Tuning an antibody against a DUF2171 protein

The target is a DUF2171 domain-containing protein from Gammaproteobacteria, possibly just one domain of it. The site combines strands, helices and loops, with hydrophobic side chains among charged ones. All structures and outcomes here are computed, so they describe predicted interface quality without support from experiments.

Target sequence: MNYIDGQTAMVGDEVLIDGRHKGIVVACIDSGQYTAQYPQSEWAYLVEGTLIDTDFGGLIHYKNSANESIALVKRGVNL

Starting antibody Fv: VH: EVTLKESGPALVKPTQTLTLTCTFSGFSLPNIIESFGWIRQPPGKALEWLANILENDQKRYNPSLKNRLTISKDTSKNQVVLTMTNMDPVDTATYYCARVFGTYVDVWGQGTMVTVSS VL: DIQMTQSPSSLSASVGDRVTITCLASEDLSSKLAWYQQKPGKAPKLLIYAASSLQSGVPSRFSGSGSGTDYTLTISSLQPEDFATYYCQQGLRPNWTFGGGTKVEIK

Folding the sequences together gives this model.
């Protein structure tokens, strides 16, 4: 997923969804970015899109076309 | 408002193949990859996830049943189909169609009872 | 697979009682847990998702709490329509697993 501003979504990104709901990017399926909590072996079968841990619906699998609804607020620290 | 309704045989003999069809109505969520699946419940027992199919046609099966299950969809008919081979009396259960939002089931079908006996 | 252990397996309670049901996971779920209500002969109904978020249309007497491996469903004042079986479900790993259920009966 590329945000509207052209930046590529990365694990750890803080995002704002629909202008009001907070989320954390926890896996970027398209670019092959995963974490220990969301490992490739379990989640790569999704093939595309972005997993976001949201404050309104828990873990949600977004389409790449959802980029108009999702804005980058802050890059996460790589730890 | 999404609704789901299961249809298929209520009685199956051992070794036969079960085919269940779920017909859904309502609108897909435009920004989210939607998923439909099947969950069963033997009488008086816990729920067991079987399979799900994503809007993009990717599929996932319960590993313990993987070799017996096939899930497919027909978007022109708003249908999701489960096929389960080599049925055994232990497979007697109520089978539910499910719509998955995120990782949780937000809409359940009414369920269909499948009995496996000679 | 993540093992889900519910307790108690059944309980008897009166209208107006506070009821607490627990769910233990074999690993940290990071609050990726749901609670379902099932009445006899009916399909389950989602009550709580993400450990503590109340599904639309669910009465506020239902609440979820917990973190890590330990989660709790609470009914603050039991009503006649709440006599049912309750299931937890982990939503962390794609091979979703359910607890064995807790039957709440009228006494």
């Amino acid at each position: 997923m590329n945000y509207i501003d052209g930046q590529t979504a990365m694990v750890g990104d803080e995002v704002l969804i629909d202008g009001r709901h907070k989320g954390i990017v926890v896996a970027c399926i398209d670019s092959g970015q995963y974490t220990a909590q969301y490992p490739q072996s379990e989640w790569a079968y999704l093939v595309e899109g972005t997993l976001i841990d949201t404050d309104f619906g828990g873990l949600i699998h977004y389409k790449n076309s959802a980029n108009e609804s999702i804005a980058l607020v802050k890059r996460g620290v790589n730890l | 408002e999404v609704t789901l309704k299961e249809s298929g045989p209520a009685l199956v003999k051992p070794t036969q193949t079960l085919t269940l069809t779920c017909t859904f109505s309502g609108f897909s969520l435009p920004n989210i990859i939607e998923s439909f699946g099947w969950i069963r419940q033997p009488p008086g027992k816990a729920l067991e996830w079987l399979a799900n199919i994503l809007e993009n046609d990717q599929k996932r099966y319960n590993p313990s049943l993987k070799n017996r299950l096939t899930i497919s969809k027909d978007t022109s008919k708003n249908q999701v189909v489960l096929t389960m081979t080599n049925m055994d009396p232990v497979d007697t259960a109520t089978y539910y169609c499910a719509r998955v939002f995120g990782t949780y089931v937000d809409v359940w079908g009414q369920g269909t009872m499948v009995t496996v006996s000679s | 697979d993540i093992q889900m252990t519910q307790s108690p397996s059944s309980l008897s309670a009166s209208v107006g009682d506070r009821v607490t049901i627990t769910c233990l996971a074999s690993e940290d779920l990071s609050s990726k847990l749901a609670w379902y209500q099932q009445k006899p002969g009916k399909a389950p109904k989602l009550l709580i998702y993400a450990a503590s978020s109340l599904q639309s249309g669910v009465p506020s007497r239902f609440s979820g709490s917990g973190s890590g491996t330990d989660y709790t469903l609470t009914i603050s004042s039991l009503q006649p329509e709440d006599f049912a079986t309750y299931y937890c479900q982990q939503g962390l790993r794609p091979n979703w697993t359910f607890g064995g259920g807790t039957k709440v009966e009228i006494k």

Numbering runs sequentially along each chain. Antibody residues are marked heavy or light, and all others are the target's.

What happens with light S30N and P94I? Light Ser30 hydrogen-bonds to Gln37, and light Pro94 rests against Glu42, Trp43 and Tyr45. Predicted binding is about the same, so the starting design stays. Light Asn30 trades the hydrogen bond for packing, while light Ile94 keeps Tyr45 and makes a backbone hydrogen bond to Glu42. Gains and losses may cancel.

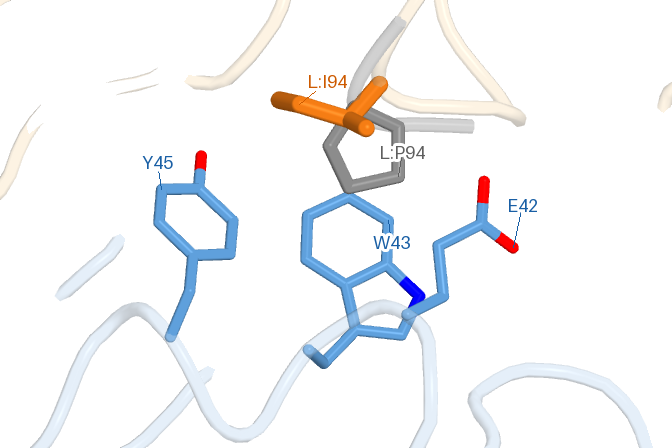
Light P94I beside Glu42, Trp43 and Tyr45, with the old side chain gray, the new one orange and target residues blue. Only one of the repeated predictions is pictured each time, with dashes for its possible hydrogen bonds; some don't hold up in repeat predictions, and the text doesn't count them.

How do heavy R60E and G102R fare? Heavy Arg60 lies against Tyr45, and heavy Gly102 only grazes Leu59 and Ile60. The variant is a poorer predicted binder and cannot be placed reliably. Reversing one charge could be costly, as could crowding an arginine against hydrophobic residues.

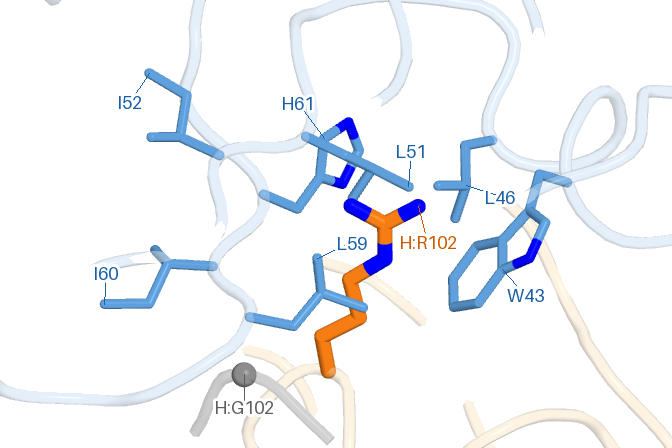
Heavy G102R, overlaid on the earlier pose, near Trp43, Leu59, Ile60 and His61.

What about heavy E55D and T103I? Heavy Glu55 forms a salt bridge with Lys63, while heavy Thr103 touches Leu59. Predicted binding is weaker, and the pose is uncertain. The shorter aspartate may struggle to reach Lys63, or isoleucine may be too bulky beside Leu59.

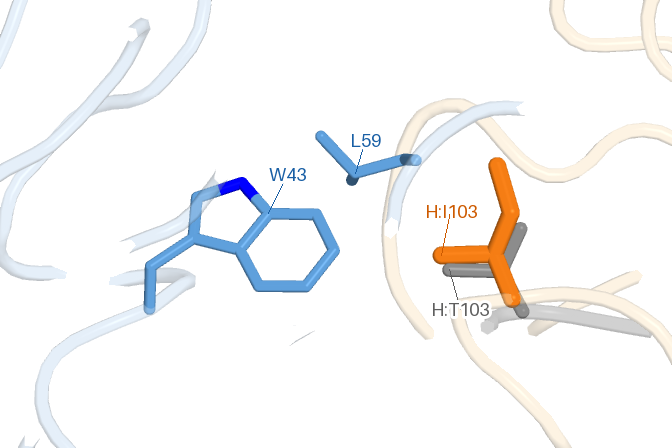
Heavy T103I with Trp43 and Leu59.

Where do heavy Q58E and light K32L lead? Heavy Gln58 contacts Val47, and light Lys32 pairs with Asp53 while leaning on Leu59. This design is far inferior by the score, with no dependable pose. Leucine cannot form the salt bridge, and both mutations make the antibody more negative against a site bearing several acids, which may explain the drop.

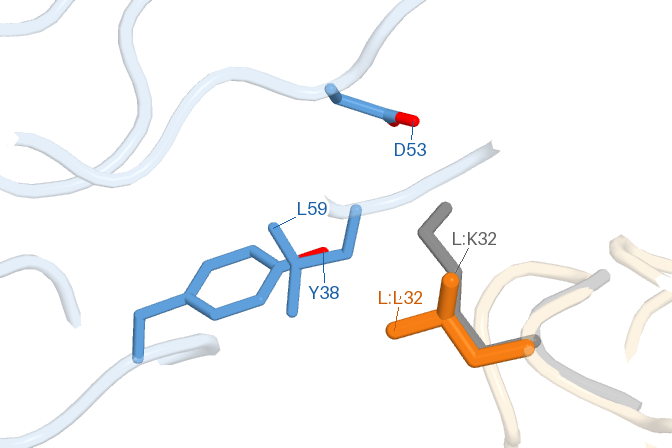
Light K32L, overlaid on the earlier pose, with Tyr38, Asp53 and Leu59.

What do heavy N31D and S35Q do? Heavy Asn31 touches Ala66, hydrogen-bonds to Ser69 and pairs backbones with Lys63; heavy Ser35 has no consistent target contact. The result is a better predicted binder, and both mutations carry forward. Heavy Asp31 keeps those contacts and adds Tyr62, though it sits near the like-charged Asp18. Heavy Gln35 makes no steady contact but might support the loop, so neither mutation can take sole credit.

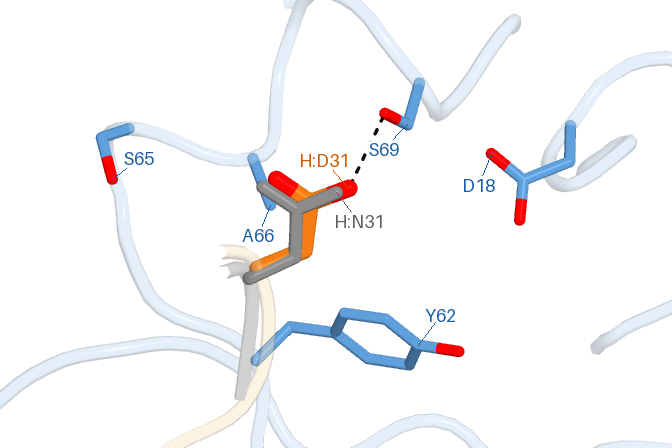
Heavy N31D among Asp18, Tyr62, Ala66 and Ser69.

How does heavy T103S behave alone, replacing the threonine that rests on Leu59? It is inferior by the score to the best design so far. Heavy Ser103 makes a backbone hydrogen bond with Leu59 but gives up the packing, and heavy Asp31 loses Tyr62. In this setting, threonine's methyl group seems worth more than the new bond.

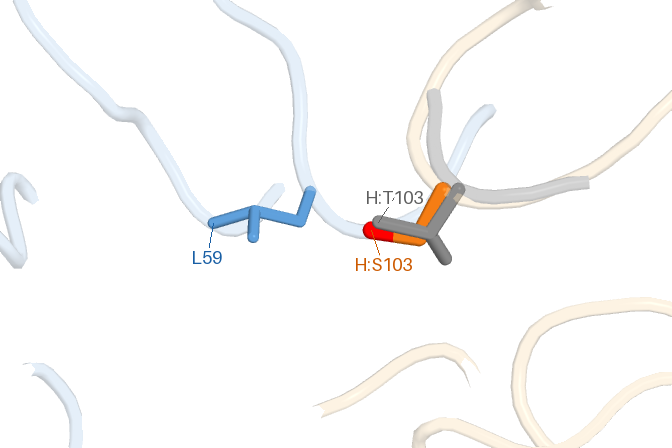
Heavy T103S next to Leu59.

What follows from heavy F101N with T103V? Heavy Phe101 covers Ile60, and heavy Thr103 meets Leu59. Predicted binding is much weaker, and no reliable pose emerges. Valine roughly keeps threonine's shape, so removing an aromatic ring from a hydrophobic patch is the likelier cause, although this round does not separate the two.

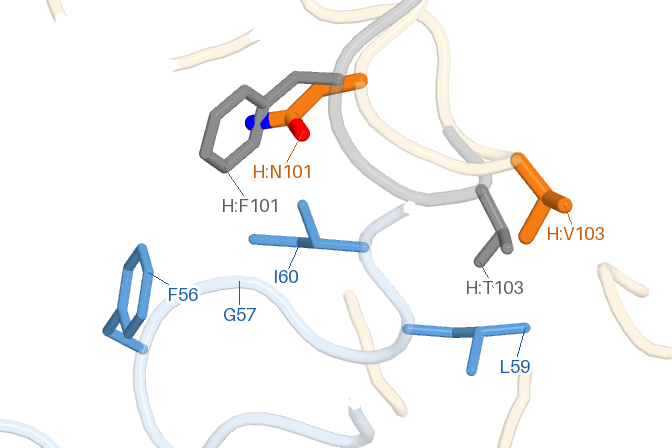
Heavy F101N and T103V, overlaid on the earlier pose, with Phe56, Gly57, Leu59 and Ile60.

And heavy G102S with light Y49V? Heavy Gly102 brushes Gly57, Leu59 and Ile60, while light Tyr49 lies against Phe56 and Gly57 and hydrogen-bonds to the Phe56 backbone. The pair makes a poorer predicted binder. Heavy Ser102 gains a hydrogen bond to the Leu59 backbone, but light Val49 reaches only Gly57, and heavy Gln58 loses contact with Tyr45. Those losses probably outweigh the gain.

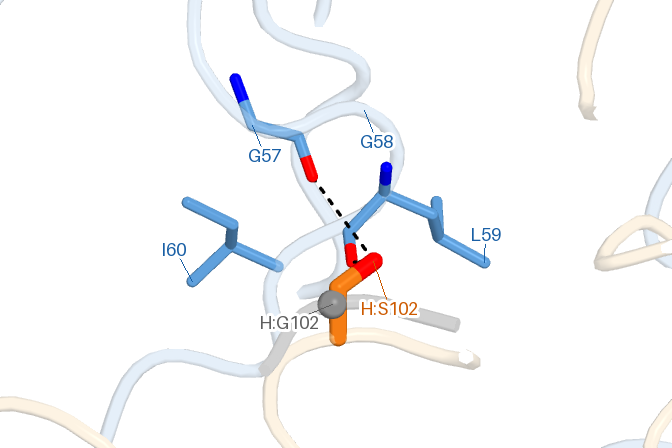
Heavy G102S alongside Gly57, Gly58, Leu59 and Ile60.

What is the effect of heavy D31S and N56V? Heavy Asp31 engages Tyr62, Lys63, Ala66 and Ser69, and heavy Asn56 hydrogen-bonds to Glu48 and the Leu46 backbone. By the score, the variant is far inferior. Its placement is too uncertain to read, but valine's side chain cannot make asparagine's hydrogen bonds, and serine may be too short to preserve aspartate's contacts.

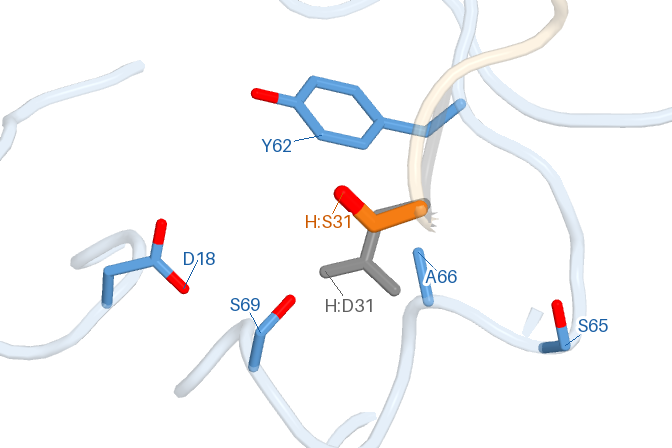
Heavy D31S with Asp18, Tyr62, Ala66 and Ser69.

What if heavy D31N accompanies heavy T103S? Heavy Asp31 has the contacts just described, and heavy Thr103 still rests on Leu59. Predicted binding comes out weaker. Heavy Asn31 retains all but Tyr62, and heavy Ser103 again swaps packing for a backbone bond. Removing the charge near Asp18 apparently does not make up for the serine.

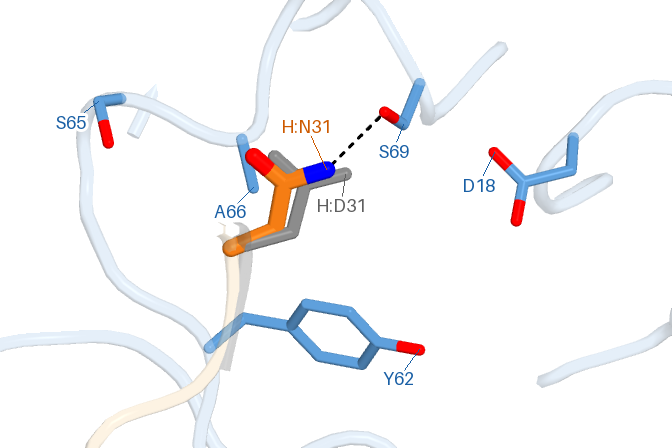
Heavy D31N with Asp18, Tyr62, Ala66 and Ser69.

How does the design respond to heavy S28L, at a serine with no consistent target contact? It is about level by the score, and the mutation is not kept. Heavy Leu28 finds no steady partner on the target either, so its added hydrophobic surface probably goes unused.

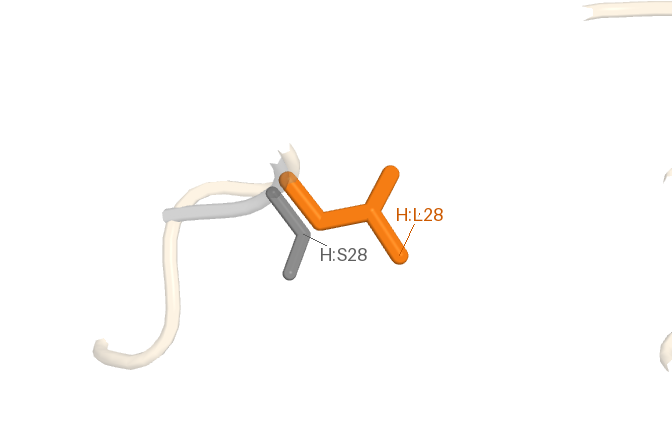
Heavy S28L, with no target residue near enough to draw.

What comes of heavy T103S with V105I? Heavy Thr103 touches Leu59, whereas heavy Val105 has no lasting target contact. This design is superior by the score and becomes the best design so far. Heavy Ser103 now hydrogen-bonds to the backbones of Gly57 and Leu59, heavy Tyr104 settles onto Gly57 and Gly58, and light Lys32 reaches Gly58. In exchange, heavy Arg60 loses a salt bridge to Glu42, and light Tyr49 loses its hydrogen bond and its Gly57 contact. Since the serine alone is unfavorable, heavy Ile105 appears to make the difference without steadily touching the target, perhaps by reshaping CDR-H3.

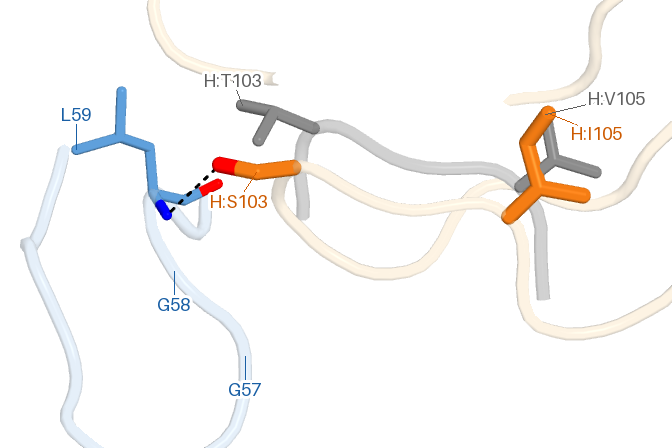
Heavy T103S and V105I with Gly57, Gly58 and Leu59.

How do heavy D31G and light R93S compare? Heavy Asp31 holds its place by Tyr62, Lys63, Ala66 and Ser69, and light Arg93 forms a salt bridge with Glu42. They give a far poorer predicted binder. Heavy Gly31 keeps only the backbone bond to Lys63, light Ser93 scarcely reaches Glu42 and Trp43, and heavy Ser103 loses its Gly57 bond. Light Tyr49 recovers its earlier contacts, but that seems too little to replace the missing side chains.

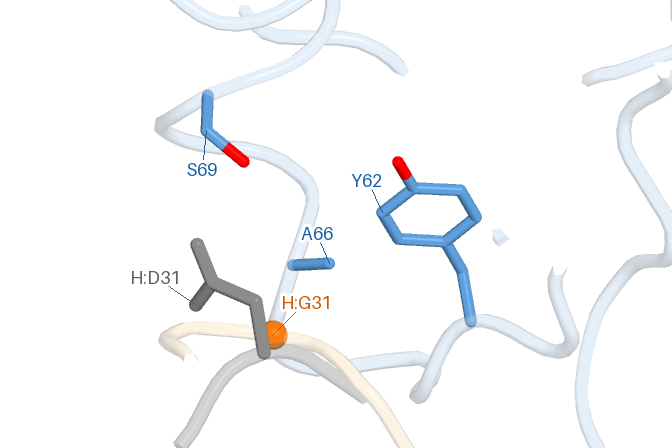
Heavy D31G facing Tyr62, Ala66 and Ser69.

What does heavy I33F bring? Heavy Ile33 pairs backbones with His61 and packs against His61 and Lys63. Predicted binding is stronger, and the mutation is kept. Heavy Phe33 preserves these contacts and extends to Glu48 and Tyr62. Elsewhere, heavy Gln58 gains Leu46, while heavy Pro30 loses a backbone hydrogen bond to Lys63. The larger ring probably covers this surface more fully.

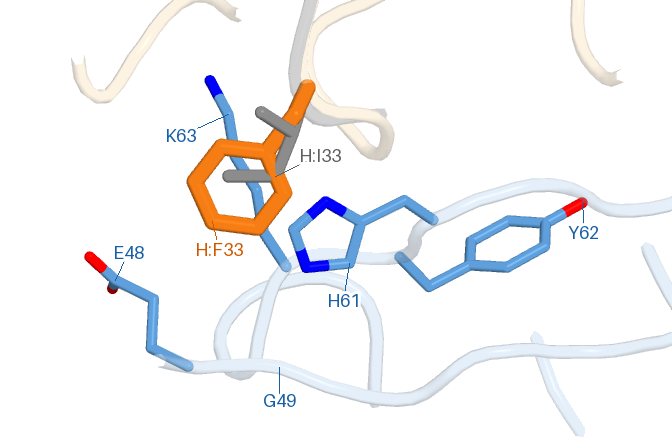
Heavy I33F amid Glu48, Gly49, His61, Tyr62 and Lys63.

What happens with heavy R60A and Y104L? In the best design so far, heavy Arg60 again pairs with Glu42 and touches Tyr45, and heavy Tyr104 lies over Gly57 and Gly58. Predicted binding is far weaker. The antibody adopts a different pose, with heavy Ala60 making no steady contact and heavy Leu104 meeting Trp43. Losing both anchors may be what lets it move.

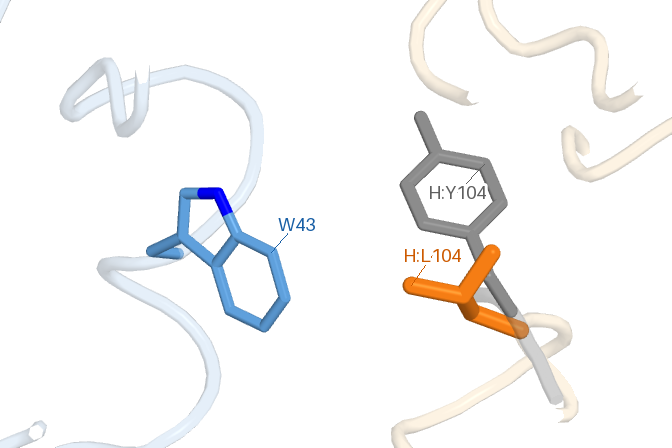
Heavy Y104L near Trp43, with the earlier antibody overlaid on the variant's pose.

The best design overall carries heavy N31D, I33F, S35Q, T103S and V105I. It is far superior to the start by the score, though its predicted interface has only moderate confidence.

Final sequence: VH: EVTLKESGPALVKPTQTLTLTCTFSGFSLPDIFEQFGWIRQPPGKALEWLANILENDQKRYNPSLKNRLTISKDTSKNQVVLTMTNMDPVDTATYYCARVFGSYIDVWGQGTMVTVSS VL: DIQMTQSPSSLSASVGDRVTITCLASEDLSSKLAWYQQKPGKAPKLLIYAASSLQSGVPSRFSGSGSGTDYTLTISSLQPEDFATYYCQQGLRPNWTFGGGTKVEIK

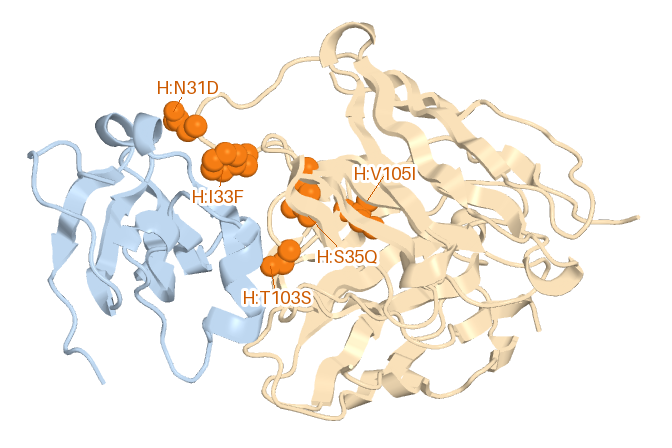
The whole final complex, with the target pale blue, the antibody pale orange and side chains that differ from the start as orange spheres.

The predictions favor a binder that hydrogen-bonds to the target's backbone from Gly57 to Lys63 and covers the side chains around it. That means an aromatic ring at heavy 33, aspartate at heavy 31 (adopted together with glutamine at heavy 35), and serine at heavy 103 provided isoleucine sits at heavy 105. Aromatics at heavy 101, heavy 104 and light 49 cover the region from Phe56 to Ile60, with glycine retained at heavy 102.

Around this core, the models favor complementary charges: heavy Glu55 for Lys63, light Lys32 for Asp53, and heavy Arg60 and light Arg93 for Glu42. Heavy Asn56 adds hydrogen bonds to Leu46 and Glu48. The changes to avoid are removing or reversing those charges, shrinking the aromatics and stripping away polar contacts, though most of these predicted penalties come from paired mutations and cannot be assigned to one residue.